The binder covers a patch where a helix of the target runs out into a loop, along with parts of the neighbouring helices and a strand. The target is a bacterial MobA-like NTP transferase domain-containing protein, and the binder is a 115-residue nanobody. All structures and binding effects here come from computational prediction, not laboratory measurement.

Target sequence: MKPSGPPPPLRAAVLVGGCSTRMGRPKAWLDHGHGPHALHLVRLLQALPEVQEVLLSGPLPPNAPAGISEIPHCPDQVSGIGPVGALLGLFAQHPDSAWLVVGCDLVLLEADLLEWLCRERSPRHPATVPVSPDGRHETVLAIYEPSLRPLLEQMWGESRKSLQRQFSHWFIQTPQVPDVLAGQLVNVNTPEELSQVQPQLSSTS

Starting design: QLQLVESGGGLVQAGGSMRLSCAASRNIINYYLGWHRQAPGKQRELVAKIVGSSIAYADSVKGRFTISRDNTKNTVYLQMNSLKVEDTAVYYCAANRYGSVRIYWGQGTQVTVSS

Co-folded model of the target and the binder:
């Protein structure tokens, strides 16, 4: 293969769209021990040396906490469709950028998993999508390269809206998350699930 | 509020060297620090960043540029060696306090590399 130029610059986005009515409060604003979770995720991402800028992606849920107005914001091009809508908006705003995308369900996420993901980044592929030990693709803890944009646009034009179902058709990188980091992949969607992880959250400062 | 003022820019021949300085209006010890640049018609891009003891450089400047800080003078530096025409840009200093999401930007200093 020919040598390629420098990799695309890396930006990050925290997905704040989608207000969960089952939990009664927006997931993005829940406090898991570090203040509002979306702000905590922004701070983690801003601490990554490779990341040029961190944005909020998606419609802002109601009652945004102080500090949210300090963060650049990219509304989705197509709301309510998970990471596809977010990515279309992000690539429209910065077409030459790669995007590290983080969802608000990852309440145990820490800097070392993010640092690992940045090291695993494969700019020659359309995406770097980690696989958890149970085999799941982590579509909202992943790096998406600008070369993915035409594939997303074709997918959207053909009314195919599930990113997960497209991965088998695209040549993406799927590094396996090391077991020592996999505990950070716990998704919390209910108050009961939150109570099950509370001791782990309180051990960090 | 933190204010950042860049200096040291100007015209330089390709292959030459230049050092940019960024003076901060207050103590910078608890800040992440960086340099970004924006060439005409292009988006702003990261050049170099200090986060604690970690330093990252854009691939296009690795081995040629060095970021450093002097906390006693509240100053951030960018030493630029082996300059190329594509390094021509407005260079901006950036700072982000630990525990905060706000990023402070300087007004920028022009660097022009002639062939």
């Amino acid at each position: 293969m020919k040598p390629s130029g420098p990799p695309p610059p890396l930006r990050a986005a925290v997905l704040v769209g989608g207000c969960s009515t089952r939990m009664g409060r927006p997931k993005a604003w829940l406090d898991h021990g570090h203040g509002p979770h979306a702000l905590h995720l922004v701070r983690l991402l801003q601490a990554l040396p490779e990341v040029q800028e961190v944005l909020l992606s998606g419609p802002l849920p109601p009652n945004a906490p102080a500090g949210i107005s300090e963060i650049p914001h990219c509304p989705d091009q197509v709301s309510g469709i998970g990471p596809v809508g977010a990515l279309l908006g992000l690539f429209a705003q910065h077409p030459d950028s790669a995007w590290l995308v983080v969802g608000c369900d990852l309440v145990l996420l820490e800097a070392d998993l993010l640092e690992w993901l940045c090291r695993e980044r494969s700019p020659r592929h359309p995406a770097t999508v980690p696989v958890s030990p149970d085999g799941r693709h982590e579509t909202v803890l992943a790096i998406y390269e600008p070369s993915l944009r035409p594939l997303l646009e074709q997918m959207w034009g053909e009314s195919r809206k599930s990113l997960q179902r497209q991965f088998s058709h695209w040549f993406i990188q799927t590094p396996q998350v090391p077991d020592v980091l996999a505990g950070q992949l716990v998704n919390v969607n209910t108050p009961e699930e939150l109570s099950q992880v509370q001791p782990q959250l309180s051990s960090t400062s | 509020q933190l204010q950042l003022v860049e200096s040291g820019g100007g015209l330089v021949q390709a292959g030459g060297s230049m050092r940019l300085s960024c003076a901060a209006s207050r103590n910078i010890i608890n800040y992440y620090l960086g340099w970004h640049r924006q060439a005409p018609g292009k988006q702003r891009e990261l050049v170099a960043k200090i986060v604690g003891s970690s330093i990252a450089y854009a691939d296009s400047v690795k081995g040629r540029f060095t970021i450093s800080r002097d906390n006693t003078k509240n100053t951030v530096y960018l030493q630029m060696n082996s300059l190329k025409v594509e390094d021509t840009a407005v260079y901006y200093c950036a700072a982000n306090r630990y525990g905060s999401v706000r990023i402070y930007w300087g007004q920028g200093t022009q660097v022009t590399v002639s062939s």

Numbering runs sequentially along each chain, not by an antibody scheme. Each candidate is built on the running best, initially the starting design, and compared with it.

## Candidate 1: V51->M

Binder V51, in CDR2, rests against target A47 and P49. V51->M is expected to weaken binding greatly. No reliable complex emerges, which suggests that the longer methionine does not fit where the compact valine sits. The swap is dropped.

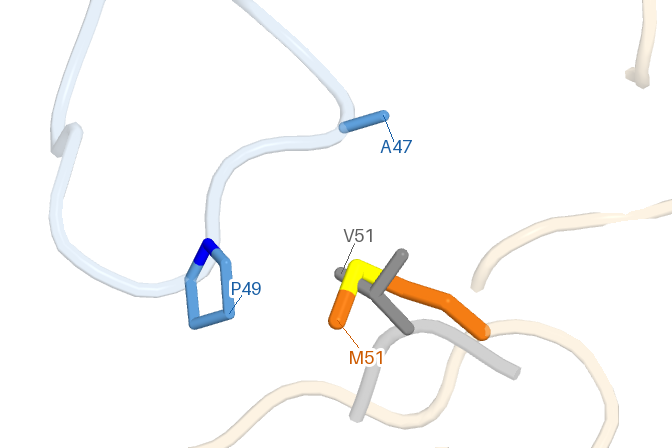
V51->M beside target A47 and P49, with the old side chain gray, the new one orange and target residues blue. The close-ups each come from a single predicted structure, whose polar contacts are dashed; the text counts only contacts that most of the models share.

## Candidate 2: K49->Y

Binder K49, in CDR2, hydrogen-bonds to the backbone of target Q46, L48 and V51 and lies against P49. With K49->Y, the predicted association seems to deteriorate sharply. The binder cannot be placed with confidence. Lysine's ammonium group suits the exposed carbonyls at a helix end, and tyrosine probably cannot serve several at once.

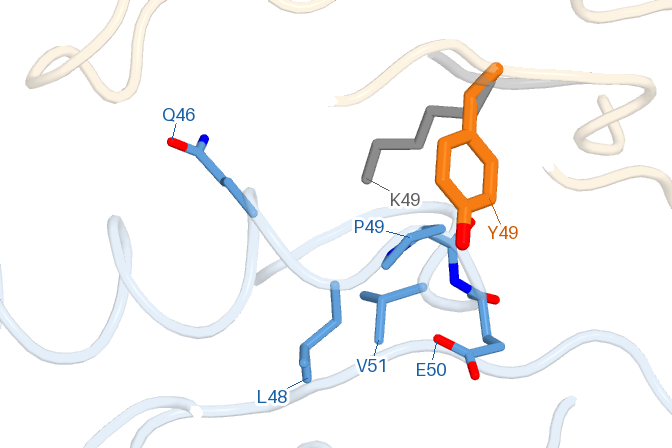
K49->Y laid onto the earlier pose, with target Q46, L48, P49, E50 and V51.

## Candidate 3: G99->D

Binder G99, in CDR3, only grazes target R43. The likely effect of G99->D is that modelled binding gets stronger. The aspartate also hardly reaches R43, so the contacts do not explain the gain. A negative charge near the arginine may help, as may a less flexible loop. D99 is carried forward.

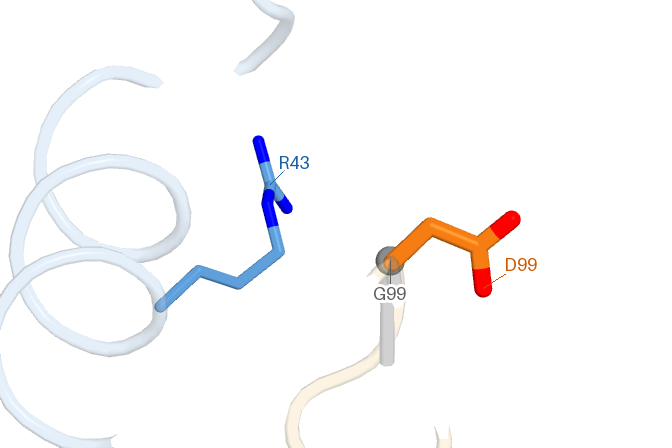
G99->D beside target R43.

## Candidate 4: Y32->N + I103->T

Binder Y32, in CDR1, lies against target Q46 and A47, while I103, in CDR3, brushes Q46. In the prediction, Y32->N + I103->T likely disfavors complex formation by a wide margin. There is no dependable pose to inspect. Both swaps give up nonpolar surface, which may uncover the target helix, but their effects cannot be separated. Neither is kept.

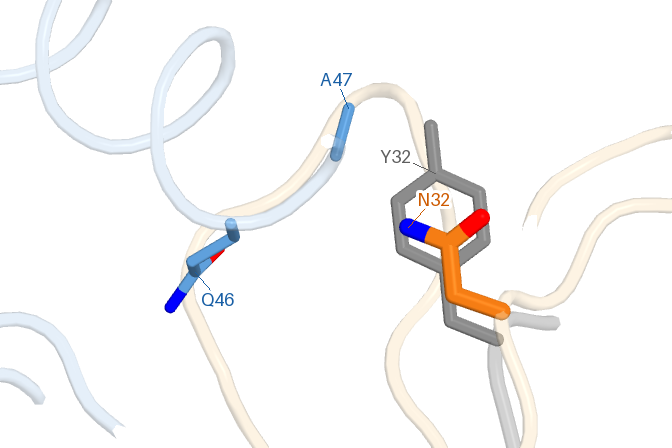
Y32->N beside target Q46 and A47.

## Candidate 5: S54->L + R102->H

Binder S54, in CDR2, touches target P49, and R102, in CDR3, leans on target E70 and forms a salt bridge with it. Binding is computed for S54->L + R102->H, which hurts it badly. L54 still meets P49, and H102 stays against E70 with a hydrogen bond in place of the salt bridge. Binder Y32 also loses contact with target Q46. The lost charge pairing may contribute, though either swap could be responsible.

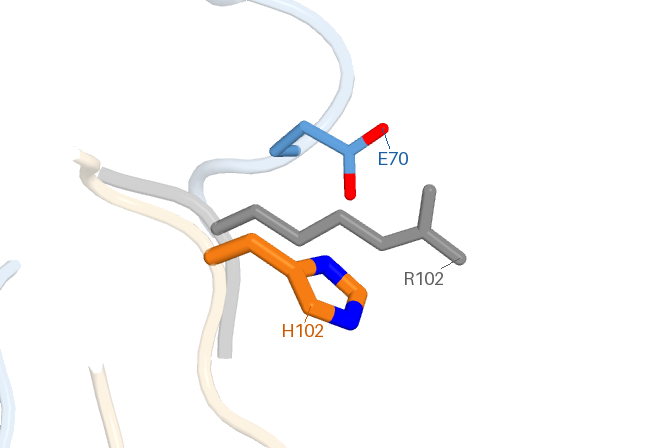
R102->H beside target E70.

## Candidate 6: R102->P

Here binder R102, the partner of target E70, changes alone. R102->P is expected to weaken binding severely. The prediction settles on no clear arrangement. Proline removes the positive charge and restricts the backbone, possibly disturbing the adjacent binder V101 as well.

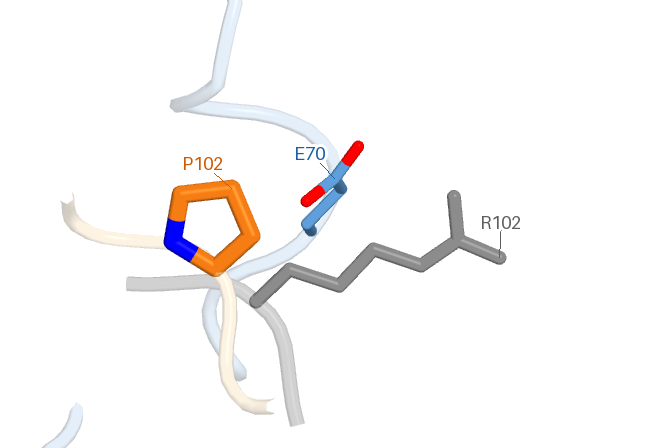
R102->P beside target E70.

## Candidate 7: R102->I

The running best still has R102 paired with target E70. With R102->I, the modelled association seems to deteriorate. Isoleucine stays in contact with E70 but cannot form a salt bridge, so a positive charge appears useful beside this acidic residue. Arginine stays.

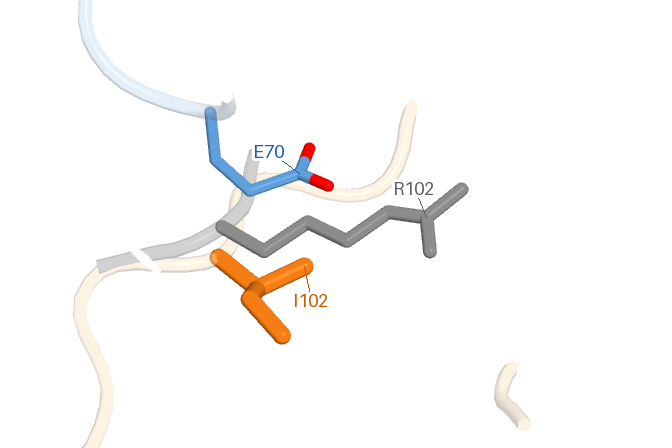
R102->I beside target E70.

## Candidate 8: V51->Y

Binder V51 sits against target A47 and P49, where the helix turns into the loop. The likely effect of V51->Y is that predicted binding gets much weaker. No trustworthy pose results. Together with the methionine variant, this points to a space too tight for a large side chain, whether flexible or aromatic.

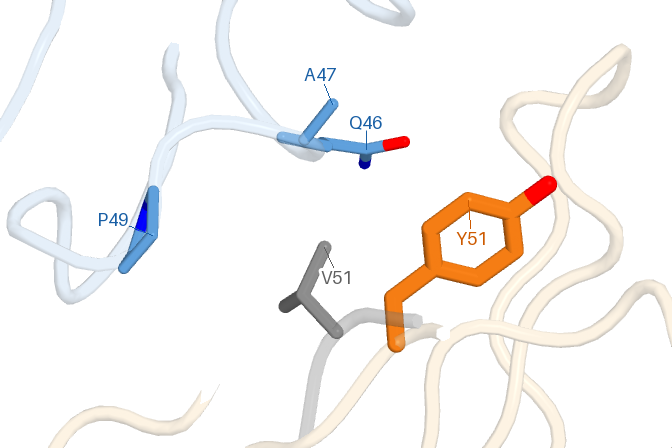
V51->Y beside target Q46, A47 and P49.

## Candidate 9: K49->N

Binder K49 donates hydrogen bonds to the backbone of target Q46, L48 and V51. As modelled, K49->N likely disfavors complex formation, and heavily. The binder's placement becomes uncertain. Asparagine can donate hydrogen bonds too, but it is neutral and probably too short to reach the same carbonyls.

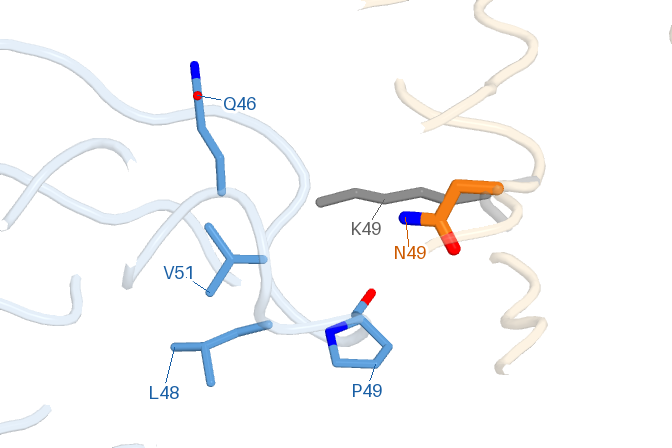
K49->N laid onto the earlier pose, with target Q46, L48, P49 and V51.

## Candidate 10: V101->Q

Binder V101, in CDR3, nestles among target L39, V42 and I71, and its backbone hydrogen-bonds to target Q46. Binding is computed for V101->Q, which hurts it greatly. No convincing complex is found. Those three target side chains form a hydrophobic patch, where a longer, polar glutamine would plausibly be costly to bury.

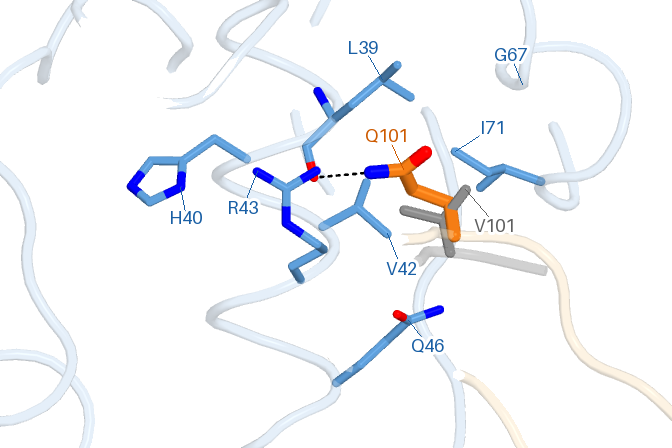
V101->Q among target L39, H40, V42, R43, Q46, G67 and I71.

## Candidate 11: K49->I

This swap puts a branched hydrocarbon in place of binder K49, which bonds to the target backbone at Q46, L48 and V51. K49->I is expected to weaken binding drastically. It yields no reliable pose. Isoleucine's side chain has neither charge nor hydrogen-bond donors, and all three replacements are consistent with a need for lysine's reach and charged tip.

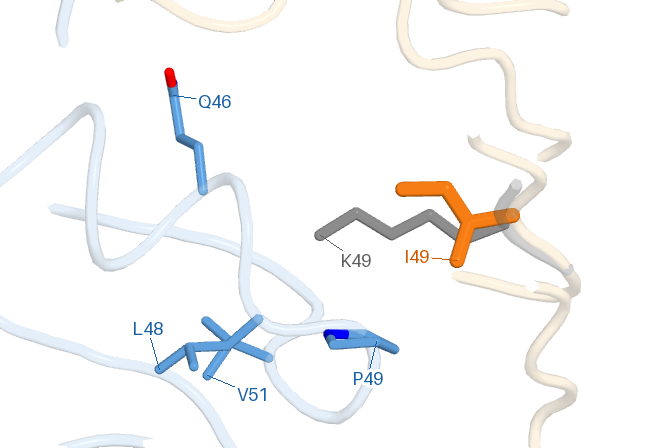
K49->I laid onto the earlier pose, with target Q46, L48, P49 and V51.

## Candidate 12: N96->T + I103->V

Binder N96 and I103, both in CDR3, make only glancing contact with target Q46. With N96->T + I103->V, the predicted association seems to improve. The new residues touch Q46 just as lightly, leaving the gain unexplained by contacts. Small beta-branched side chains may steady the base of the loop, but neither swap can be credited alone. Both join D99 in the running best.

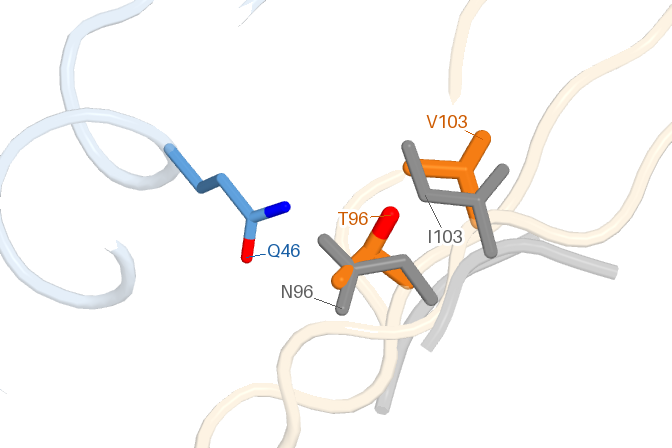
N96->T + I103->V beside target Q46.

## Candidate 13: T96->R + Y98->S

In the binder's CDR3, T96 skims target Q46 and Y98 skims target R43. T96->R + Y98->S likely disfavors complex formation, with a large predicted loss. The binder has no well-defined placement. Arginine may crowd the site and bring positive charge near R43, or the loop may need the tyrosine ring for its shape. Both swaps are discarded.

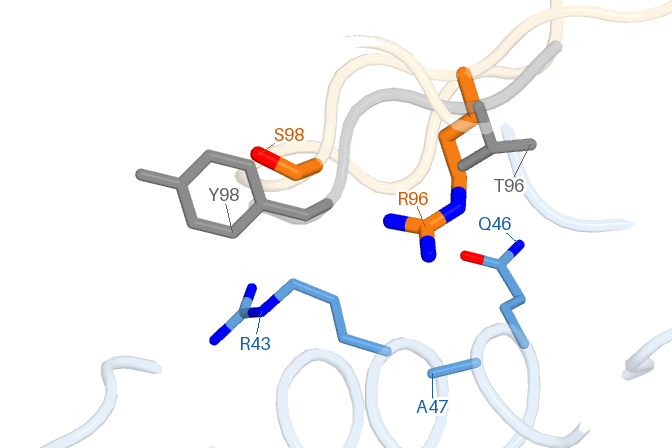
T96->R + Y98->S beside target R43, Q46 and A47.

## Candidate 14: S54->R

In the running best, binder S54 makes only faint contact with target P49. The likely effect of S54->R is that computed binding gets stronger. Arginine lies along P49, hydrogen-bonds to the backbone of target A47 and forms a salt bridge with target E115. Its length apparently brings partners within reach that serine misses. R54 is carried forward.

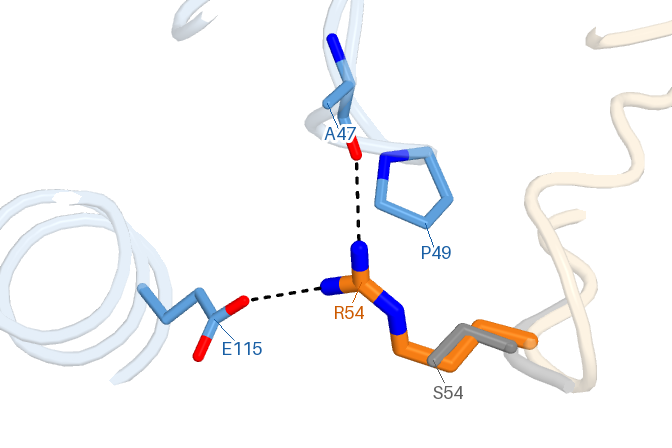
S54->R beside target A47, P49 and E115.

## Candidate 15: R54->K + T96->H

Binder R54 engages target A47, P49 and E115, while T96 sits at the fringe of target Q46. In the prediction, R54->K + T96->H likely disfavors complex formation strongly. Lysine keeps the P49 contact and the E115 salt bridge but loses the hydrogen bond to A47. H96 now presses on Q46, and binder Y32 no longer does. The missing bond, displacement of Y32 by the bulkier histidine, or both could account for the loss.

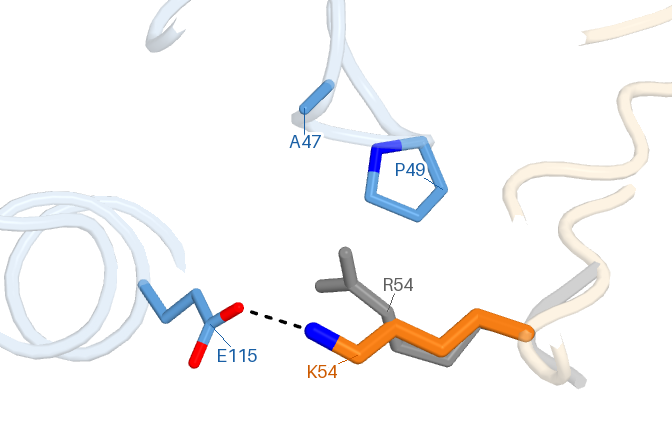
R54->K beside target A47, P49 and E115.

## The resulting design

The best design overall is candidate 14, which carries S54->R + N96->T + G99->D + I103->V. It is predicted to bind far better than the start, and its interface is modelled with confidence.

Final sequence: QLQLVESGGGLVQAGGSMRLSCAASRNIINYYLGWHRQAPGKQRELVAKIVGSRIAYADSVKGRFTISRDNTKNTVYLQMNSLKVEDTAVYYCAATRYDSVRVYWGQGTQVTVSS

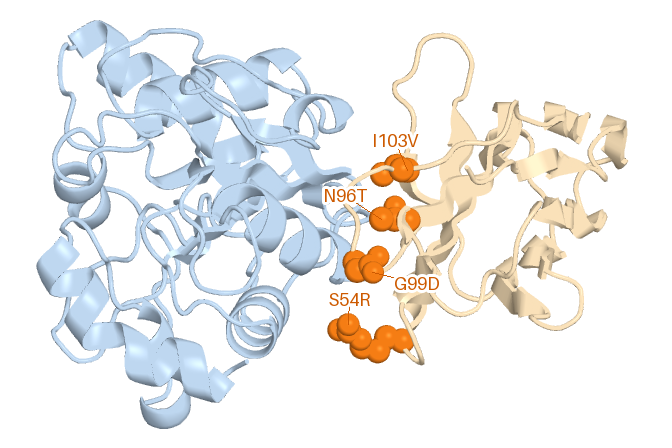
The final complex, with the target pale blue, the binder pale orange and the side chains that differ from the start as orange spheres.

## What this target wants

The predictions favor a binder whose CDR2 grips the end of the target helix and the loop around P49. That means lysine at binder position 49 for the backbone carbonyls, a compact valine at 51, and arginine at 54 to reach both target A47 and E115.

In CDR3, they favor a small hydrophobic residue at 101 against target L39, V42 and I71. Arginine is preferred at 102 beside target E70, although the final model shows contact there without the salt bridge. Aspartate at 99 and the T96 and V103 pair are also favored, despite little direct contact.

Binder Y32 covers target Q46 and A47 and seems worth keeping, though it is never changed alone. Binder A56 and framework residues Q43, R44, L46 and D59 add contacts whose importance is untested.

The predictions argue against replacing binder K49, adding bulk at 51, putting a longer polar side chain at 101, or removing the charge at 102, especially with proline. Large residues at 96 also look risky, but that evidence comes only from paired swaps.